Designing a minibinder against an ASCH domain protein

The target is an ASCH domain protein from the Parcubacteria group.

Target sequence: MCDPQGLTPSGVAIYFTKIEKKCQPEHFKKILNGEKNFELRLADWQCQPGDILILREWDPETKDYTGRQIEKEVGYILKTKNITFFSKADAEKYGYQVIGFK

Starting binder sequence: NNPDPADNPTADFLIQLSRVMLQMAREEKNLRDRRGILRLIFDVIKFTRLSHELSQEEKDQLDEIHRDSSDFMAEAEALLAAQQ

A model of the two together, with the target as the first chain:
Amino acid sequence: MCDPQGLTPSGVAIYFTKIEKKCQPEHFKKILNGEKNFELRLADWQCQPGDILILREWDPETKDYTGRQIEKEVGYILKTKNITFFSKADAEKYGYQVIGFK
Amino acid sequence: NNPDPADNPTADFLIQLSRVMLQMAREEKNLRDRRGILRLIFDVIKFTRLSHELSQEEKDQLDEIHRDSSDFMAEAEALLAAQQ
Repeated sequence: MCDPQGLTPSGVAIYFTKIEKKCQPEHFKKILNGEKNFELRLADWQCQPGDILILREWDPETKDYTGRQIEKEVGYILKTKNITFFSKADAEKYGYQVIGFK
Repeated sequence: NNPDPADNPTADFLIQLSRVMLQMAREEKNLRDRRGILRLIFDVIKFTRLSHELSQEEKDQLDEIHRDSSDFMAEAEALLAAQQ
């Protein structure tokens, strides 16, 4: 069992993880150049502040990874509810999460 | 095949998201969390301005949200400073 990587204010041990996610080339470019400092994803998966997102650039035209990736530490996570801009069953079922980078 | 679920968000979606986030910040009583939300609003506004050709109406809406968020951030920071 690995040692904890941190403690909550109440002393509970925390284990941070690395999570891989595909990132389309246009968003990857903007994250790399500092124009986009967040991710907007369906909230059908979990992460916590301190986790590392491994964003792997994935080209939908070639259906393959380009070989580029970046690591971003998860900062603040805001979960939203009842945003109805898009009539998608998944968005209504799960909502969105906005994940700020540190 | 699960690319980024919001791969091509519209300016309208991002503006409405920013409004929802500002309401959430106003309802958030924990001042450090409130600042976290407000900082994220600034990141979303920055991205929207850089990534879209905006109508004048959309620019005005973002300017309003940005101004309101900035005022609320200043209030939150003043309250945090007063707690020392």

All structures and binding effects described here come from computation, not from measurement.

The first variant was N2A+L40I. The binder's N2, in its N-terminal loop, grazed the target's K22, while its L40, in helix 2, rested on the target's V98. The predicted grip on the target was about as tight as before, so the starting design remained the template, the best design so far and the basis for further swaps. A2 brushed the target's L42, I40 lay against the target's Y76, L78 and G100, and the binder's D43 reached the target's N37. Isoleucine may have offered an equivalent hydrophobic surface, although the paired swaps could have masked each other.

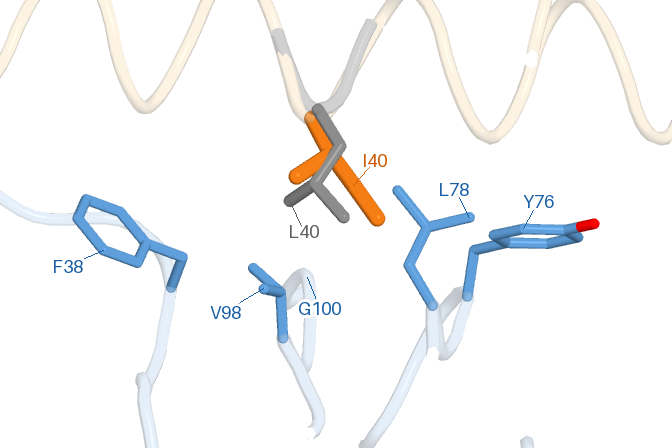
The binder's L40I swap near target F38, Y76, L78, V98 and G100, with the old side chain gray, the new one orange and target residues blue. Each close-up shows one of several predicted models, with close polar atoms joined by dashes; the text follows the consensus of the predictions, so the two can differ.

F47M replaced a helix 2 ring that lay against the target's K30, K36 and F38. Predicted binding trailed that of the template. Methionine kept K36 and F38 but lost K30, and new contacts between the binder's N-terminus and the target's K22 and R41 did not compensate. A flat ring probably covers the hydrocarbon stems of these lysines better than a thin, flexible chain.

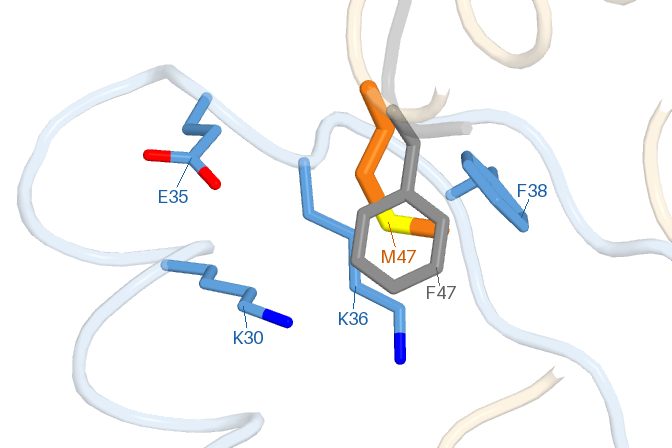
F47M beside target K30, E35, K36 and F38.

N2P+Q16E changed the binder's N2, with its faint contact to the target's K22, and Q16 in helix 1, which leaned on the target's F85. Modelled recognition of the target improved, and this variant became the template. P2 made no lasting contact, and E16 still leaned on F85, so the contacts do not explain the gain. Proline may have stiffened the loop, but neither swap can be credited separately.

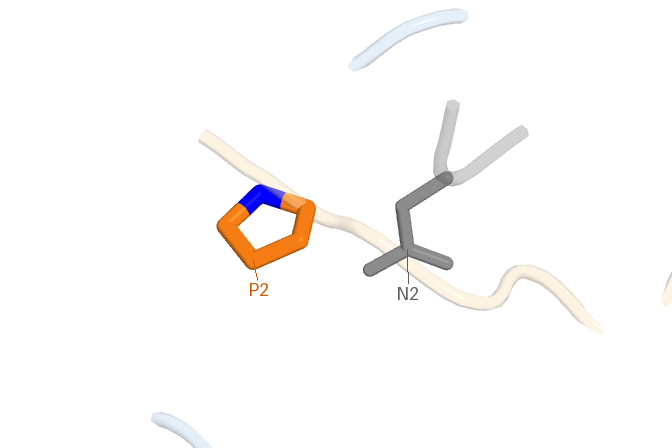
N2P, with the old binder overlaid on the new pose and no target residue near enough to draw.

L50F enlarged a helix 2 residue that touched the target's E35. The swap was predicted to make a much poorer binder. Phenylalanine still met E35, but the binder's distant D7 lost its backbone hydrogen bond to the target's Q24. The rigid ring may have fitted badly beside the glutamate and shifted the binder.

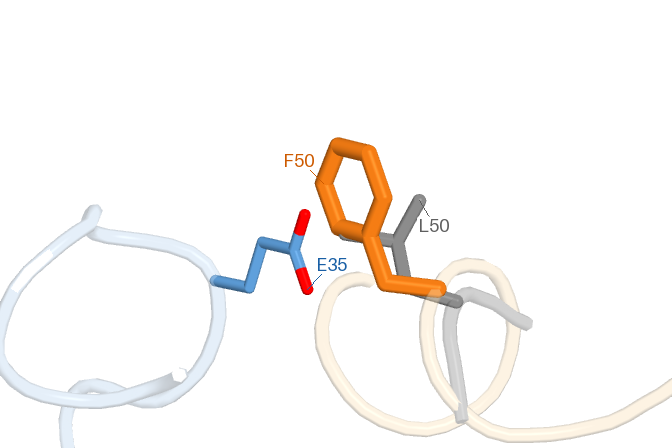
L50F beside target E35.

L40G removed the binder side chain that rested on the target's V98. The computed grip was far looser than before. Glycine only grazed the target's Y76. Although the binder's P5 gained the target's F86, its N8, I37 and F47 lost contacts with the target's Q24, Y76 and K30, respectively. Unlike isoleucine, glycine probably left a hollow in the hydrophobic interface, and it also tends to destabilize helices.

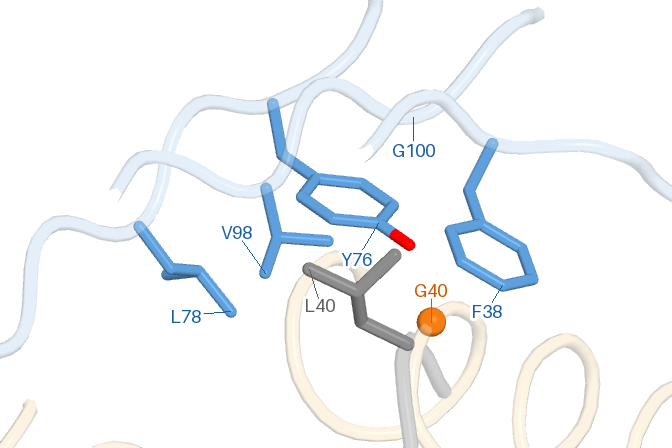
L40G near target F38, Y76, L78, V98 and G100.

F47Y added a hydroxyl to the binder ring that contacted the target's K30, K36 and F38. Binding was predicted to fall short of the template's. Like methionine, tyrosine retained K36 and F38 but not K30. The binder's F13 gained the target's Y96, while its D7 and N8 lost hydrogen bonds to the target's Q24. Aromaticity alone was evidently not enough, and the shared loss of K30 suggests that phenylalanine's exact fit mattered.

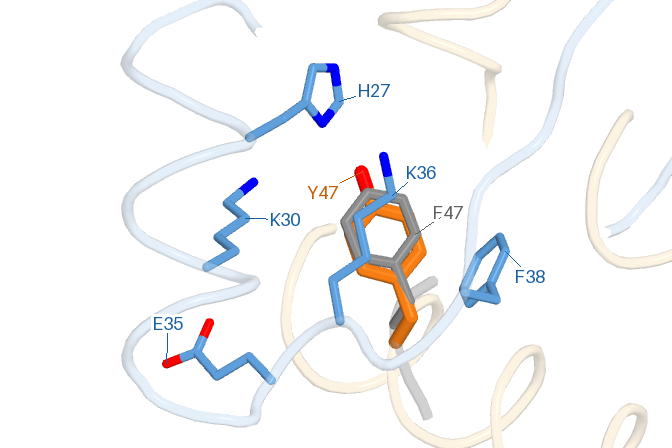
F47Y among target H27, K30, E35, K36 and F38.

L17I altered a helix 1 leucine that sat against the target's L40 and V98. Predicted recognition was poorer than in the template. Isoleucine kept V98 but exchanged the target's L40 for T80. Because it branches next to the backbone, it may have been unable to reach across this part of the target's sheet, and it is somewhat less suited to a helix.

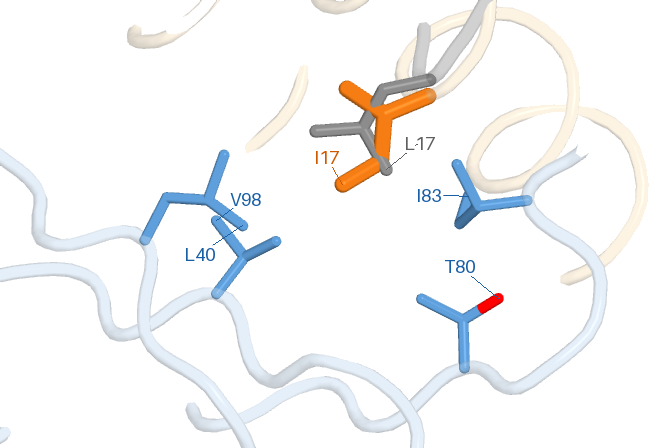
L17I among target L40, T80, I83 and V98.

D33E lengthened a helix 2 aspartate that only skimmed the target's Y76. The model rated the result a poorer binder, even though glutamate formed a hydrogen bond to Y76. That bond may not have repaid the cost of immobilizing a longer charged side chain and displacing its water.

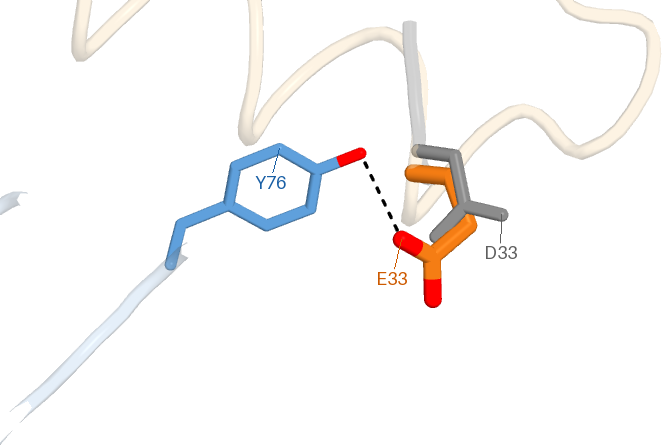
D33E beside target Y76.

D4F replaced an acidic residue in the binder's N-terminal loop that, in this template, lightly touched the target's L42. The predicted grip loosened. The ring made only glancing contacts with the target's Q24, R41, F85 and F86. The binder's F13 gained the target's T84, but its D7 and N8 lost their hydrogen bonds to Q24. The loop apparently gave up polar anchoring without finding a pocket for the ring.

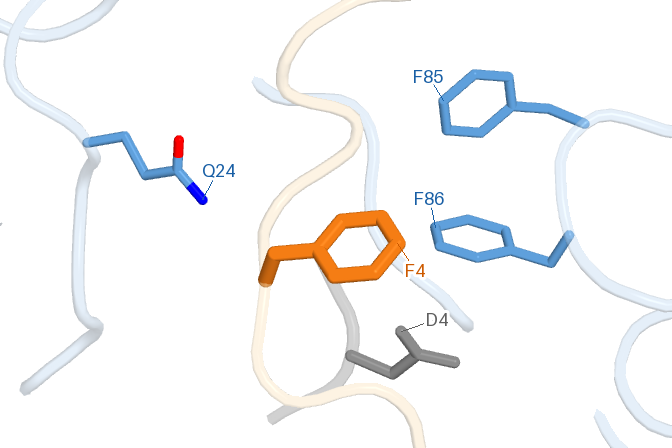
D4F near target Q24, F85 and F86, with the old binder overlaid on the new pose.

G36N added a side chain in helix 2, where glycine had made only slight contact with the target's Y76. Predicted binding surpassed that of the template, and the swap was carried forward. Asparagine settled against the tyrosine. It probably filled unused space, and replacing glycine may also have steadied the helix.

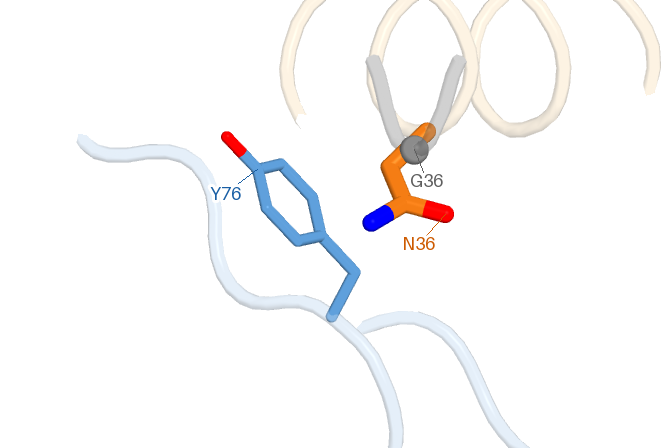
G36N beside target Y76.

F13W enlarged a helix 1 ring that nestled among the target's L40, F85 and F86. Modelled recognition was about equal to that of the template, which stayed unchanged. Tryptophan kept L40 and F85 and traded F86 for the target's Y96. This largely aromatic patch seemed roomy enough to accept a bigger ring without rewarding it.

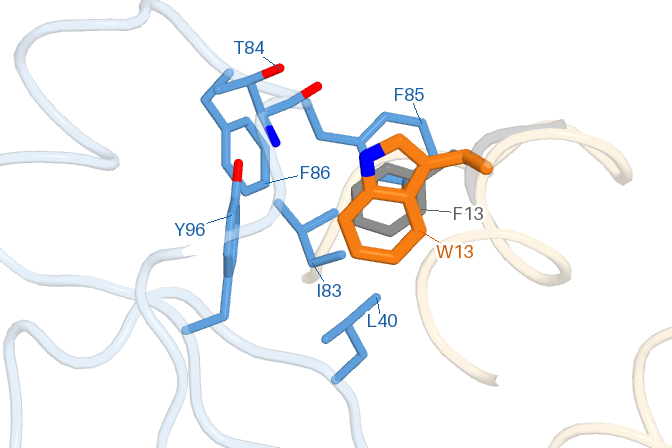
F13W among target L40, I83, T84, F85, F86 and Y96.

D33S shortened the binder's aspartate, which now lay against the target's Y76. The swap was predicted to leave binding essentially unchanged and was not kept. Serine scarcely reached Y76. Together with D33E, this suggests that the position needed neither a charge nor close contact, and that a short side chain was easier to accommodate.

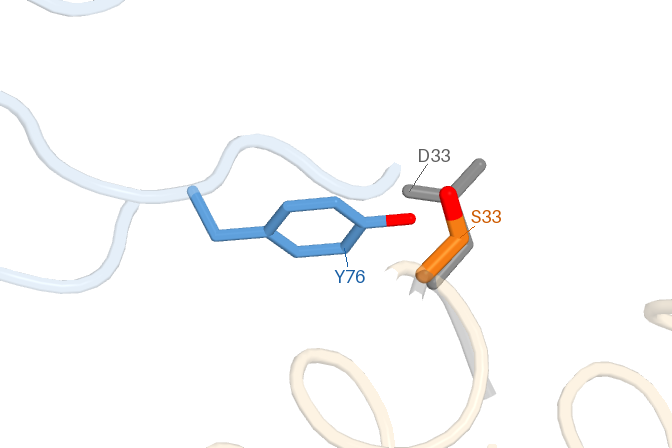
D33S beside target Y76.

F13Y put a hydroxyl on the binder ring that contacted the target's L40, F85 and F86. The expected grip was neither tighter nor looser, so phenylalanine stayed. Tyrosine held L40 and F86, lost F85 and picked up the target's I83 and Y96. As with tryptophan, one set of hydrophobic contacts apparently substituted for another.

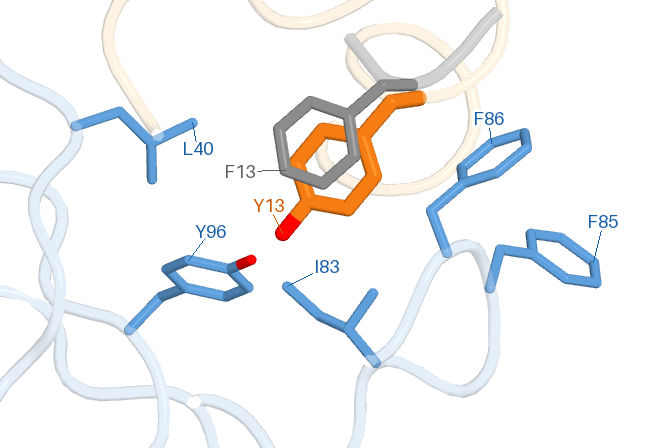
F13Y among target L40, I83, F85, F86 and Y96.

H52F changed a residue in the loop after helix 2 that had no stable contact with the target. Computed binding exceeded that of the template, and this variant took its place. Phenylalanine made no stable contact either, and the binder's S51 lost its contact with the target's K30. The interface offers no explanation, though an effect on the binder's own conformation is possible.

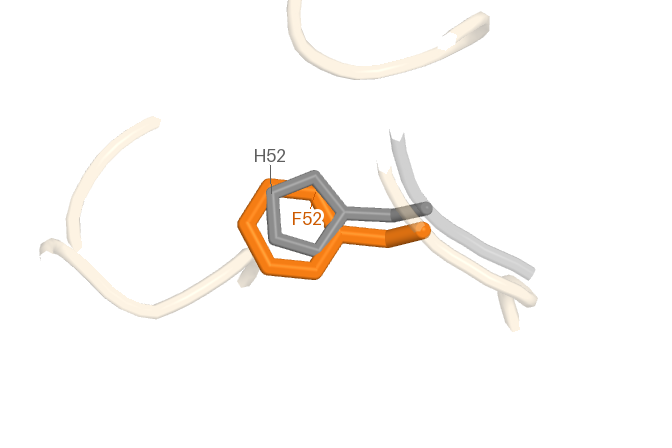
H52F, with no target residue near enough to draw.

P9L+V20L changed the binder's loop residue P9, which rested on the target's L40, and V20 in helix 1, which touched the target's I83. Recognition was predicted to be poorer than in the template. L9 merely brushed the target's H27 and L40, while L20 kept I83 and added the target's T80. The loop's contacts shifted: the binder's D4 gained a salt bridge to the target's R41, but its N1 and P3 let go of the target's K22 and W58. Losing proline's rigidity is a plausible cause, but the two swaps were not separated.

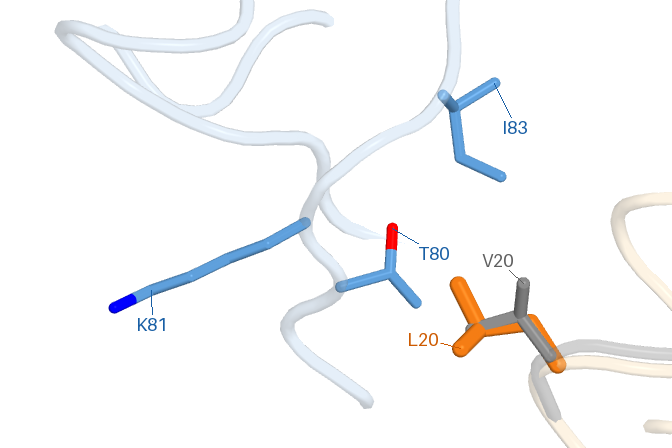
V20L near target T80, K81 and I83.

L17H placed a polar ring where the binder's leucine touched the target's L40, I83 and V98. The model indicated about as good a binder as before, and the template was retained. Histidine kept L40 and I83, lost V98, reached the target's Y96 and hydrogen-bonded to its T80. The binder's N1, P3 and D4 lost contacts with the target's K22, W58 and R41. The gains may have offset the losses, and histidine, unlike isoleucine, preserved the contact with the target's L40.

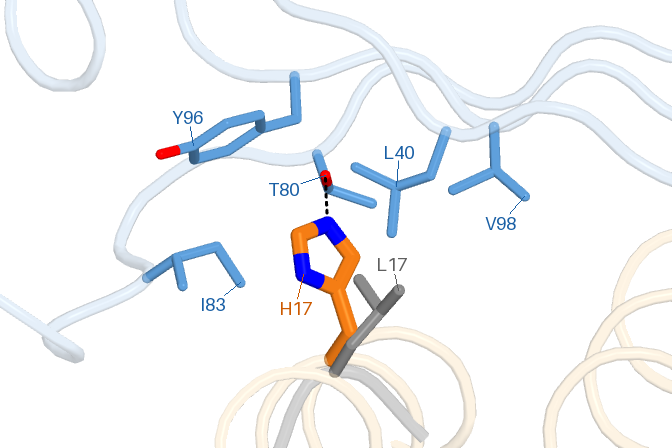
L17H among target L40, T80, I83, Y96 and V98.

The best design overall was N2P+Q16E+G36N+H52F. It was predicted to bind far better than the starting design, and its interface was modelled with confidence.

Final binder sequence: NPPDPADNPTADFLIELSRVMLQMAREEKNLRDRRNILRLIFDVIKFTRLSFELSQEEKDQLDEIHRDSSDFMAEAEALLAAQQ

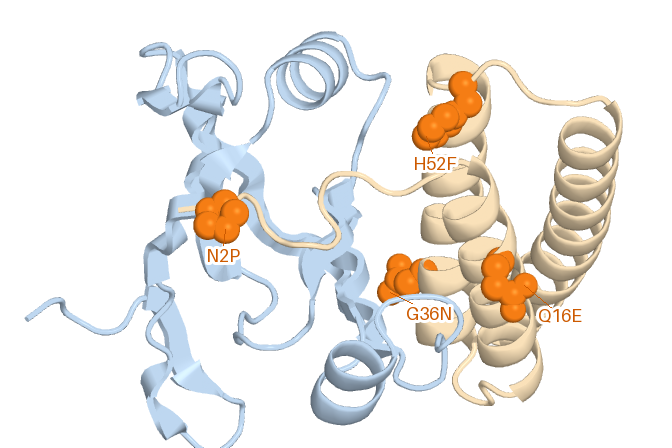
The final complex, with the target pale blue, the binder pale orange and the side chains that differ from the start as orange spheres.

The predictions favor a binder that covers the target's hydrophobic strands and the adjoining I83, F85 and F86. Binder position 13 accepted phenylalanine, tyrosine or tryptophan. Position 17 suited leucine or histidine, both of which reached the target's L40, and position 40 appeared to need hydrophobic bulk near the target's V98 and L78. The binder's M21, M24, I37 and V44 completed this surface but were not varied.

Around the edges, the predictions favor phenylalanine at binder position 47 against the target's K30, K36 and F38, and leucine at 50 beside the target's E35. Near the target's Y76, they favor asparagine at 36 and a short residue at 33. The hydrogen bonds from the binder's D7 and N8 to the target's Q24 seem worth preserving, since several poorer variants lost them. P2 with E16, and F52, belong in the favored binder too, though contacts do not account for their benefit. The swaps to avoid most are glycine at binder position 40 and phenylalanine at 50, followed by methionine or tyrosine at 47, isoleucine at 17, glutamate at 33, phenylalanine at 4 and the pair P9L+V20L.